# Nanobody design against a Chloroflexota nucleotidyl transferase domain

This site asks one binder to solve two chemical problems. Clustered aspartates give up favorable hydration when covered, while the hydrophobic side chains beside them offer surface to bury. The target is a polymerase nucleotidyl transferase domain-containing protein from Chloroflexota, possibly just one domain of it, and the binder is a nanobody. All structures and outcomes here are computed: a predicted interface, rather than an experiment, decides how each variant fares.

Target sequence: MATSNPSRVKIKIPKKELIALCRRYQVQKLALFGSVLGNNFSADSDVDVLVSFLPNARIGLLTFSRLQRELAELFHRPVDLVPMDGLKPLIRDSVLADIEEIYAA

Starting nanobody: QVQLVESGGGSAQPGGSLRLSCAVSGSIFQVLSGGWFRQAPGKQRELVARIRAYSGNLNYADSVKGRFTISRDNGWNTVYLQSNSLKPEDSAVYYCNVRGISASTGRVENYWGQGTQVTVSS

Backbone model:
């Protein structure tokens, strides 16, 4: 399910379109991290996004790249899409300490 | 501390080529992307090319597609821009950018070089 657009999020989240996109790509969770949540976010800033997929999803790199492009179109900004299990263990706790979930299945 | 140093700029004739290099010194714990931006006098800085670390996805400005190629070494110690079929409109200061996650803060940091001038004669 998509959540509401919290006040610290510096971009507009089109809720209906996000839900449809996440369902199509079998997303389990989508969360924002990085500058989009902070005071230094600018018109040129990338949107950093963490993603996890439903257990039965088979998401290859081509499909992952397409999701990244579609999110960029949706947010009208470049998107850096990172799988949650793609974070190195040493930094995972630090990154996860400051995220904003925007969709959960 | 992380430093990015561009090299390989200079003067070219129309139709010529330059290979830009960006040496990355220091430690970036997890690279998210590398890229090249450019800024001509009186204009805003614009993206030229980007390569994303996880997906390998490439993005190019429309004005350079088919002429410029971004690449990097396996360790992200160097990011390259092969710039072919140069035009006077490509004249600008070119900046290397690397985005990565700092282990000490858990935050995404943008690292920028100081720039290298590319001048294509008119």
């Amino acid at each position: 399910m998509a959540t509401s657009n919290p006040s610290r999020v510096k971009i507009k989240i089109p809720k209906k379109e996000l839900i449809a996109l996440c369902r199509r790509y079998q997303v389990q969770k989508l969360a924002l991290f990085g500058s989009v949540l902070g005071n230094n976010f600018s018109a040129d800033s990338d949107v950093d996004v963490l993603v996890s997929f439903l257990p039965n999803a088979r998401i290859g790199l081509l499909t992952f790249s397409r999701l990244q492009r579609e999110l960029a179109e949706l947010f009208h900004r470049p998107v850096d899409l990172v799988p949650m299990d793609g974070l190195k263990p040493l930094i995972r706790d630090s990154v996860l300490a400051d995220i904003e979930e925007i969709y959960a299945a | 501390q992380v430093q990015l140093v561009e090299s390989g700029g200079g003067s070219a004739q129309p139709g010529g080529s330059l290979r830009l290099s960006c040496a990355v010194s220091g430690s970036i714990f997890q690279v998210l992307s590398g890229g090249w931006f450019r800024q001509a006098p009186g204009k805003q800085r614009e993206l030229v090319a980007r390569i994303r670390a996880y997906s390998g996805n490439l993005n190019y400005a429309d004005s350079v597609k088919g002429r410029f190629t971004i690449s990097r070494d396996n360790g992200w110690n160097t990011v390259y821009l092969q710039s072919n079929s140069l035009k006077p409109e490509d004249s600008a200061v070119y900046y290397c950018n690397v985005r990565g996650i700092s282990a000490s803060t858990g935050r995404v940091e943008n690292y920028w070089g100081q720039g290298t001038q590319v001048t294509v004669s008119s």

Numbering is sequential along each chain and follows no antibody scheme. Edits are always to the nanobody. Each variant is made from, and compared with, the template, meaning the best design so far.

Initially, the nanobody's CDR1 meets the target's Lys88, Leu90 and Ile91, and CDR2 reaches Phe64 and Pro83. Arginines from CDR2 and CDR3 face the target's Asp46, Asp48 and Asp80 between them.

## The patches around Ile91 and Pro83

The first variant combines F29W, S55T and I101L. In CDR1, Phe29 lies against the target's Lys88, Leu90 and Ile91, with a backbone hydrogen bond to Lys88. Ser55 in CDR2 grazes the target's Phe64, Ser65 and Gln68, and Ile101 in CDR3 rests on Ile91 and Val95. The variant underperforms in silico. Leu101 keeps the isoleucine's partners and Thr55 meets Phe64, but Trp29 retains only the backbone bond and the Ile91 contact. The larger ring may fit this patch less well, though no edit is isolated.

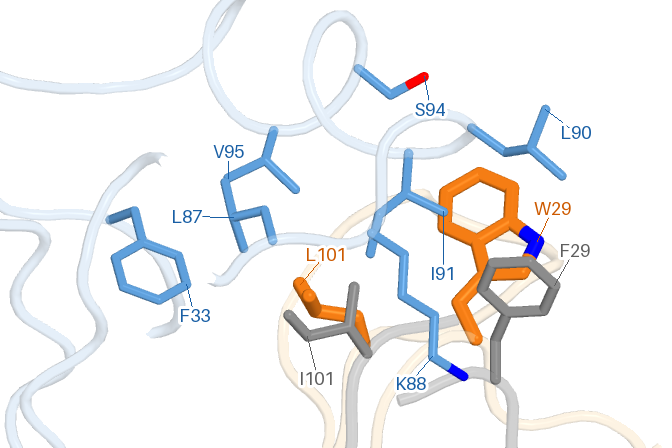
I101L and F29W near the target's Lys88, Leu90, Ile91 and Val95, with old side chains gray, new ones orange and target residues blue. Only one of the repeated predictions is pictured each time, with dashes for its possible hydrogen bonds; a bond that most other predictions lack is treated as absent in the text.

F29N, L32S and Y54L replace the same phenylalanine, a CDR1 leucine that skims the target's Asp48, Asp80 and Val82, and a CDR2 tyrosine lying on Phe64 and Pro83. In silico, this variant matches the template, which stays in place. Asn29 keeps the backbone bond and Ile91, Ser32 hydrogen-bonds to Asp80, and Leu54 trades Phe64 for Val82. Elsewhere, the nanobody's Ala103 gains a backbone bond to Ser94 and its Arg107 a salt bridge to Asp98, while Ile101 leaves Val95. Polar gains plausibly offset the lost packing.

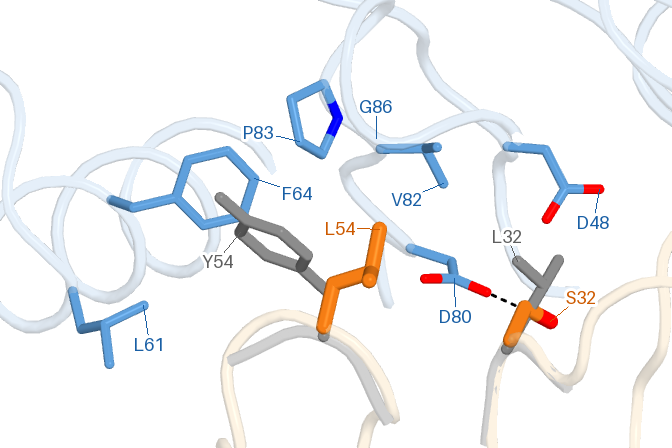
Y54L and L32S with the target's Phe64, Asp80, Val82 and Pro83.

## The aspartate cluster

F29I and Q30Y are paired with R99Y. Beside Phe29, Gln30 touches the target's Lys88 and Ile91 and hydrogen-bonds to the backbone of Gly86 and Lys88. Arg99 in CDR3 forms salt bridges with Asp46, Asp48 and Asp80. The result underperforms heavily in silico, and the nanobody cannot be placed reliably. Tyrosine cannot offset the cluster's negative charge, a likely cost, although the CDR1 edits may also contribute.

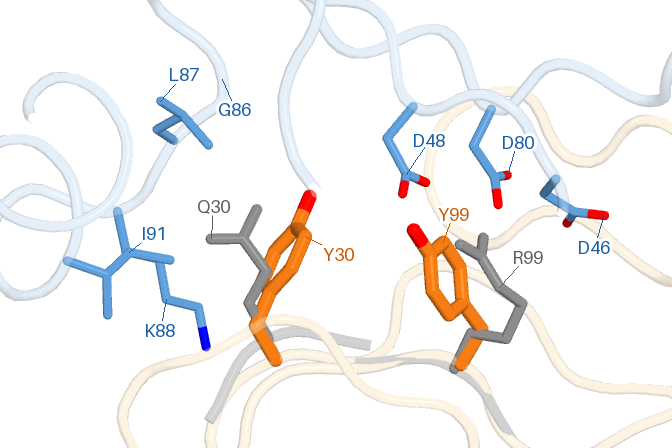
R99Y and Q30Y laid onto the template's pose, near the target's Asp46, Asp48, Asp80 and Lys88.

R52Y, R99Y and V108W put aromatics in place of Arg99 and two other contact residues. Arg52 in CDR2 pairs with the target's Asp46 and Asp80 and bonds to the Val79 backbone, while Val108 in CDR3 sits against Phe33, Gly34 and Asp48. This variant underperforms by a wide margin in silico, with no dependable model of the complex. Removing both arginines probably leaves the aspartates poorly compensated, and tryptophan may crowd the valine's space.

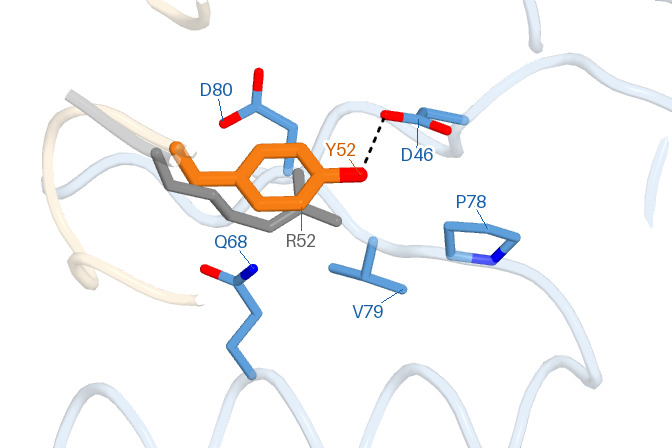
R52Y beside the target's Asp46, Val79 and Asp80.

S55R adds a positive charge where Ser55 brushes the target's Phe64 helix, and R99W removes the one facing the aspartates. In silico the pair severely underperforms, and the binding mode becomes uncertain. Net charge is unchanged, which suggests that the location of the charge matters, though a long side chain at 55 could be a problem of its own.

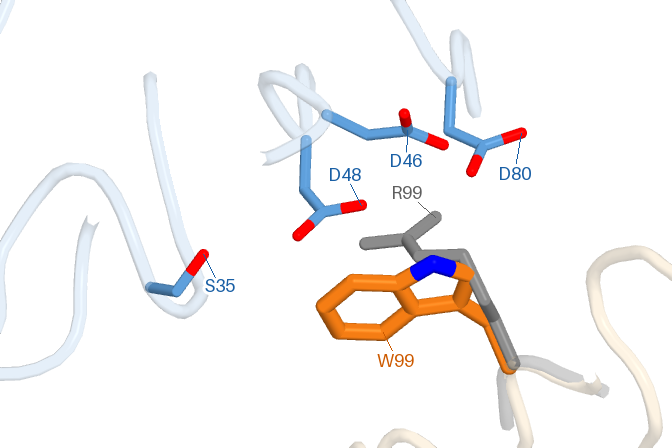
R99W superimposed on the template's pose, with the target's Asp46, Asp48 and Asp80.

R52S, R99L and I101Q replace both aspartate-facing arginines and the isoleucine that covers the target's Ile91 and Val95. The variant greatly underperforms in silico and yields no trustworthy placement. Leucine is smaller than the aromatics tried at 99, so lost charge is a more consistent explanation than bulk. Glutamine also brings a polar amide to a hydrophobic patch.

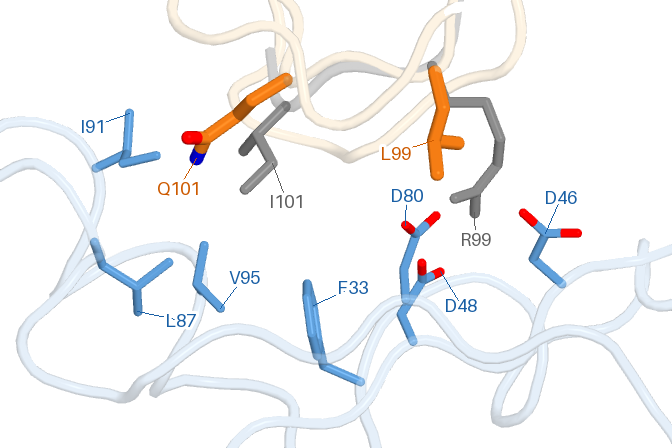
R99L and I101Q overlaid on the template's pose, near the target's Asp46, Asp48, Asp80, Ile91 and Val95.

## The rim of the interface

Q30F changes the glutamine bonded to the target's Gly86 and Lys88 backbone, and A103V enlarges a CDR3 alanine that only just reaches Ile91. The combination underperforms sharply in silico, leaving the nanobody's position unresolved. Phenylalanine has no side-chain hydrogen-bonding group and may be too bulky here, while a branched valine could disturb CDR3.

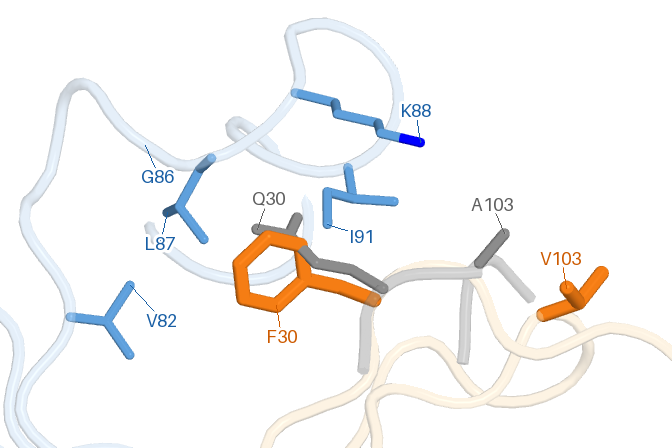
Q30F and A103V with the target's Gly86, Lys88 and Ile91.

L32F and N57G alter two light contacts: Leu32 near the target's Asp48, Asp80 and Val82, and Asn57 of CDR2 near Ser65 and Gln68. This variant underperforms the template in silico. Phe32 settles against the target's Phe33 and Val82, but the nanobody's Ile101 loses Val95, and Gly57 only skims Ser65. The ring may displace CDR3, or glycine may loosen CDR2.

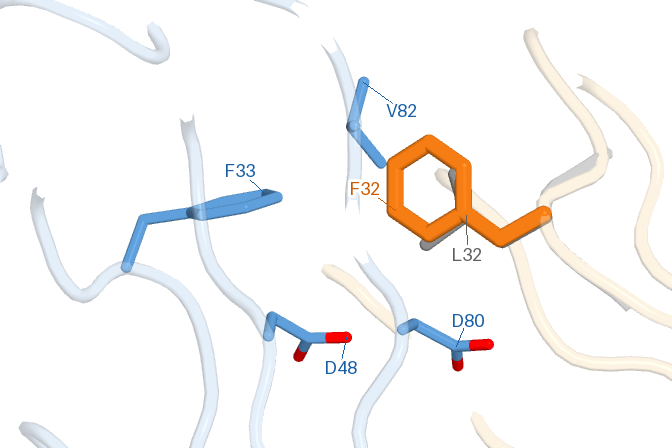
L32F among the target's Phe33, Asp48, Asp80 and Val82.

R50V and S55N change an arginine at the base of CDR2, in marginal contact with the target's Asp46, and the serine beside the Phe64 helix. In silico they underperform badly, and no convincing complex emerges. Such faint contacts do not explain so large a drop. Arg50 may contribute longer-range attraction to the aspartates, or the loop may depend on Ser55.

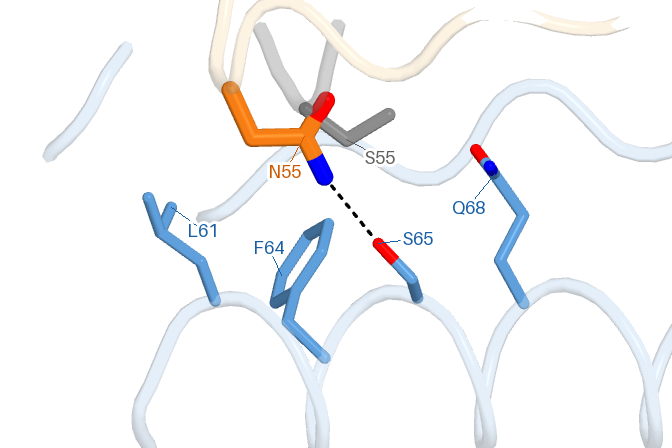
S55N beside the target's Phe64, Ser65 and Gln68.

## The hydrophobic surfaces

Y54M and I101T replace the ring on the target's Phe64 and Pro83 and the isoleucine on Ile91 and Val95. The variant underperforms in silico. Met54 keeps both partners and adds Val82, and the nanobody's Ser55 and Asn57 gain hydrogen bonds to Ser65. However, Thr101 no longer reaches Val95, and Arg52 loses its bond to Val79. Poorer coverage by the smaller, polar threonine is one plausible cause.

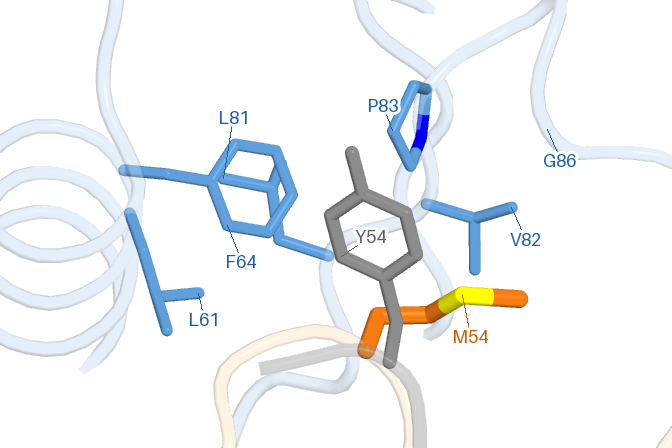
Y54M against the target's Phe64, Val82 and Pro83.

F29V and L32Y both fall in CDR1, where Phe29 covers the target's Lys88, Leu90 and Ile91 and Leu32 lies at the edge of Asp48, Asp80 and Val82. Together they underperform markedly in silico, without a reliable binding geometry. Asparagine was tolerated at 29 alongside other edits, so losing the ring is an incomplete explanation. Branching next to the backbone, shared by valine and the earlier isoleucine, may strain the loop, or tyrosine may crowd position 32.

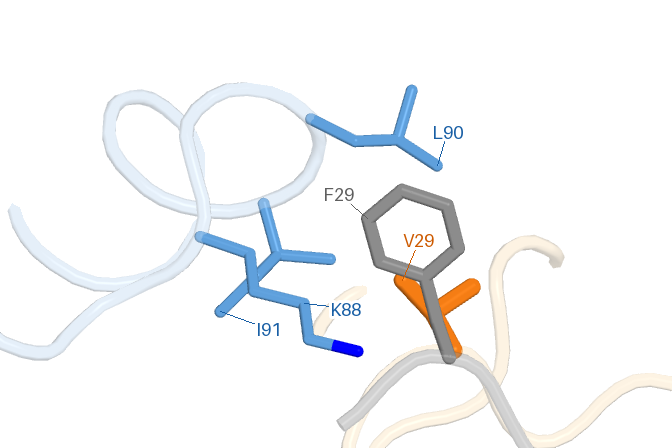
F29V with the target's Lys88, Leu90 and Ile91.

## The Ser65 helix and CDR3

S55K, N57S and A103E all change peripheral residues. Ser55 and Asn57 lightly touch the helix carrying the target's Ser65 and Gln68, and Ala103 grazes Ile91. The variant underperforms steeply in silico, and its orientation on the target is unclear. The original contacts say little about why. Lysine may be too long at 55, or glutamate ill suited to a hydrophobic neighbor.

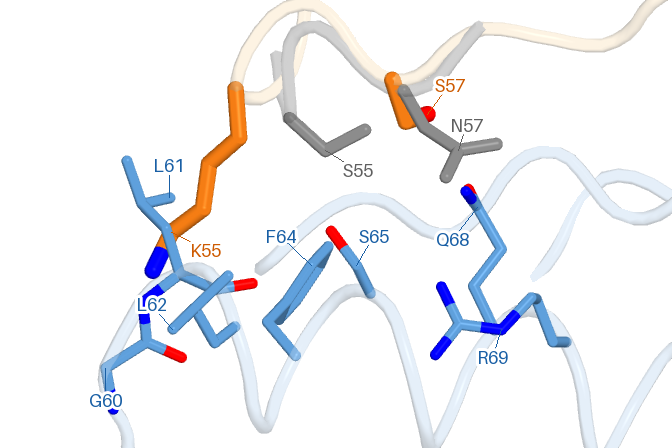
S55K and N57S laid onto the template's pose, near the target's Phe64, Ser65, Gln68 and Arg69.

N57Y enlarges the asparagine near the target's Ser65 and Gln68, and R99K changes the arginine bridging Asp46, Asp48 and Asp80. This variant outperforms the template in silico and takes its place. Lys99 preserves the salt bridges, and Tyr57 lies against Ser65. The nanobody's Arg107 also pairs with Asp98, while Gln30 slips off Ile91. Position 99 appears to need positive charge rather than arginine specifically, although the gain could come from either edit.

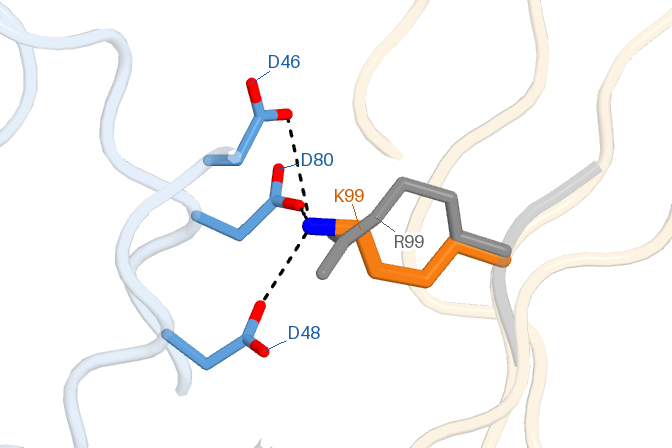
R99K facing the target's Asp46, Asp48 and Asp80.

Y57T and S102V replace the new tyrosine on the target's Ser65 and a CDR3 serine that skims Ile91. In silico the pair outperforms again, and both edits carry forward. Thr57 hydrogen-bonds to Ser65 and Gln68, Val102 remains marginal, and the nanobody's Leu32 now meets the target's Phe33. A short hydroxyl side chain seems to suit this polar helix face. The earlier Ser57 variant fared poorly, however, so the accompanying edits or threonine's methyl group probably matter too.

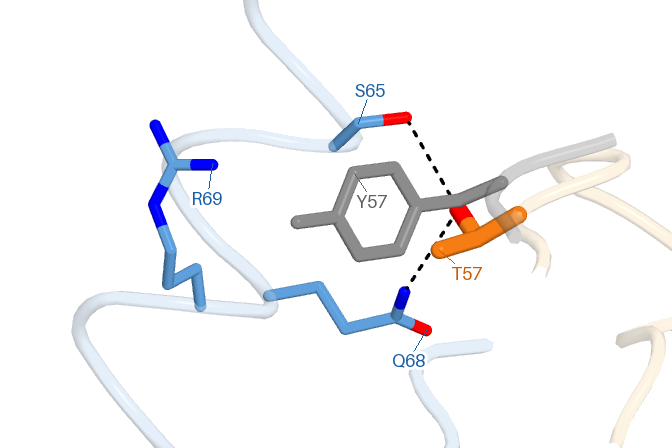
Y57T beside the target's Ser65, Gln68 and Arg69.

## Across Asp46, Pro83 and Lys88

R52Y and Y54F come with G100D. In the current template, Arg52 pairs with the target's Asp46 and rests on Asp80, Tyr54 touches Leu61, Phe64 and Pro83, and Gly100 in CDR3 has no consistent partner. The variant outperforms in silico and becomes the template.

Tyr52 hydrogen-bonds to Asp46 and stays against Asp80. Phe54 gives up Leu61 but adds Val82 and Gly86, a largely nonpolar surface that may suit a ring without a hydroxyl. Ser55 gains bonds to Ser65 and Gln68, Thr57 loses its bond to Ser65, and Asp100 makes no lasting contact. Credit cannot be divided, but R52Y is evidently tolerated here, perhaps because position 99 now stays charged.

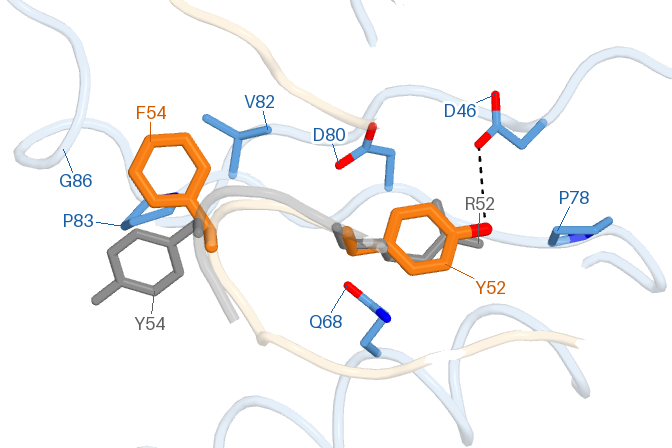
Y54F and R52Y with the target's Asp46, Asp80, Val82, Pro83 and Gly86.

S33Y enlarges a CDR1 serine that just reaches the target's Asp80, and R50K changes an arginine now salt-bridged to Asp46. The variant performs on a par with the template in silico and is not adopted. Lys50 keeps the bridge and Tyr33 lies against Asp46 and Asp80, but Lys99 loses its bridges to those same aspartates. The tyrosine seems to exchange one set of interactions for another.

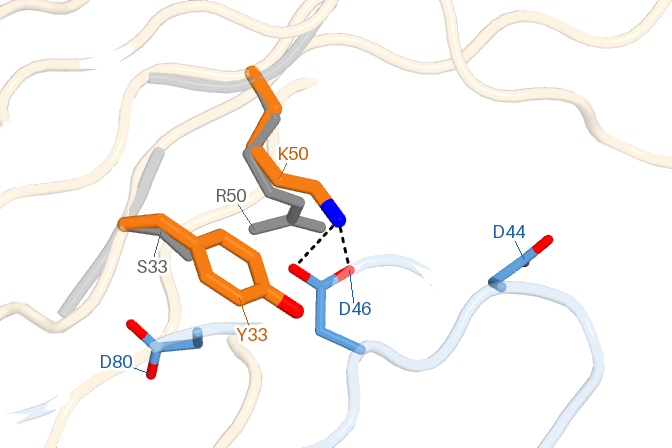
S33Y and R50K near the target's Asp44, Asp46 and Asp80.

F54H, K99I and A103P alter the ring on the target's Phe64, Val82, Pro83 and Gly86, the lysine at the aspartates, and the alanine bordering Leu90 and Ile91. This set underperforms drastically in silico, and the predicted complex is unreliable. Once more an uncharged residue at 99 is a likely cause, though histidine's polarity and proline's rigidity could add to it.

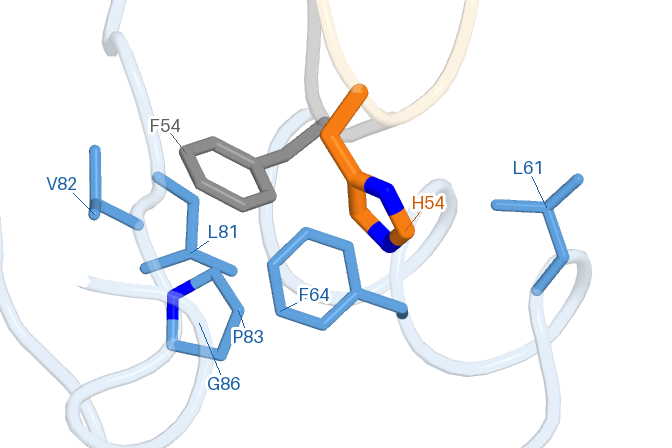
F54H superimposed on the template's pose, with the target's Phe64, Val82, Pro83 and Gly86.

F29Q and Y52M replace the ring covering the target's Lys88, Leu90 and Ile91 and the tyrosine bonded to Asp46. The variant underperforms in silico. Gln29 keeps only the backbone bond, Gln30 stops resting on Lys88, and Met52 touches Asp80 but loses the Asp46 bond. New CDR3 contacts with the target's Phe33, Ile91 and Ser94 apparently do not make up for these losses.

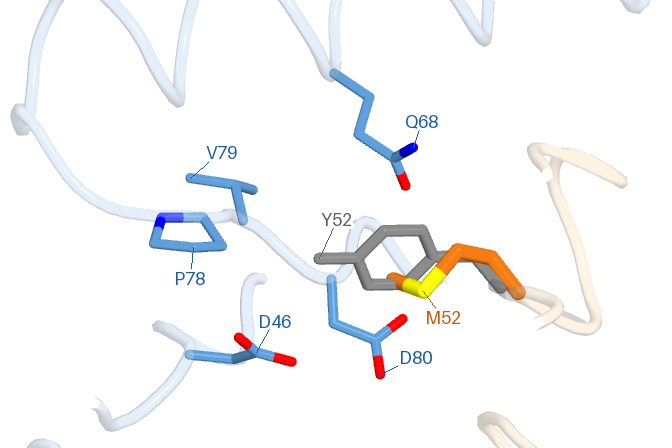
Y52M beside the target's Asp46 and Asp80.

## The resulting complex

The best design carries R52Y, Y54F, N57T, R99K, G100D and S102V. It far outperforms the starting nanobody in silico, and its interface is predicted with confidence.

Final nanobody: QVQLVESGGGSAQPGGSLRLSCAVSGSIFQVLSGGWFRQAPGKQRELVARIYAFSGTLNYADSVKGRFTISRDNGWNTVYLQSNSLKPEDSAVYYCNVKDIVASTGRVENYWGQGTQVTVSS

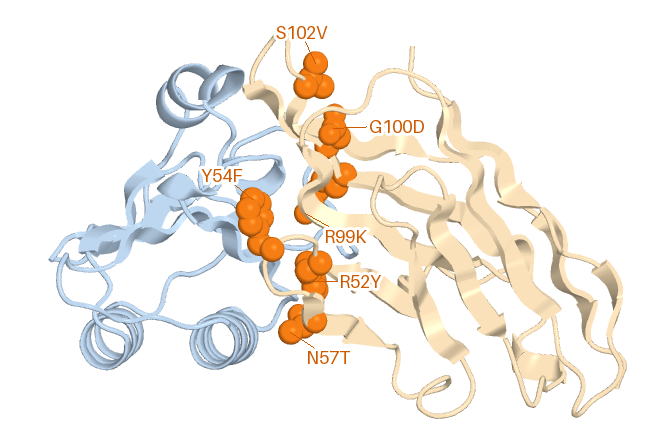
The final complex, with the target pale blue, the nanobody pale orange and side chains that differ from the start as orange spheres.

## What this target wants

The predictions favor lysine or arginine at nanobody position 99, facing the target's Asp46, Asp48 and Asp80. Every variant lacking that charge underperforms heavily, although each carries other edits. Beside the target's Asp46, they favor a positive residue at 50 and a hydrogen-bond donor such as tyrosine at 52.

Around this charged center, the favored design uses hydrophobic side chains: Phe29 on the target's Lys88, Leu90 and Ile91, Phe54 on Phe64, Val82 and Pro83, Ile101 on Ile91 and Val95, and Leu32 and Val108 on Phe33. Polar residues serve the edges, with Gln30 bonded to the target's Lys88 backbone and Ser55 and Thr57 to Gln68. Contacts do not explain what the nanobody's Asp100 or Val102 contributes.

On the evidence of combined edits, the predictions disfavor aromatics at 30 and 32, valine or isoleucine at 29, polar residues at 101, and larger replacements for Ser55 or Ala103. Lightly touching positions are therefore not necessarily free to change.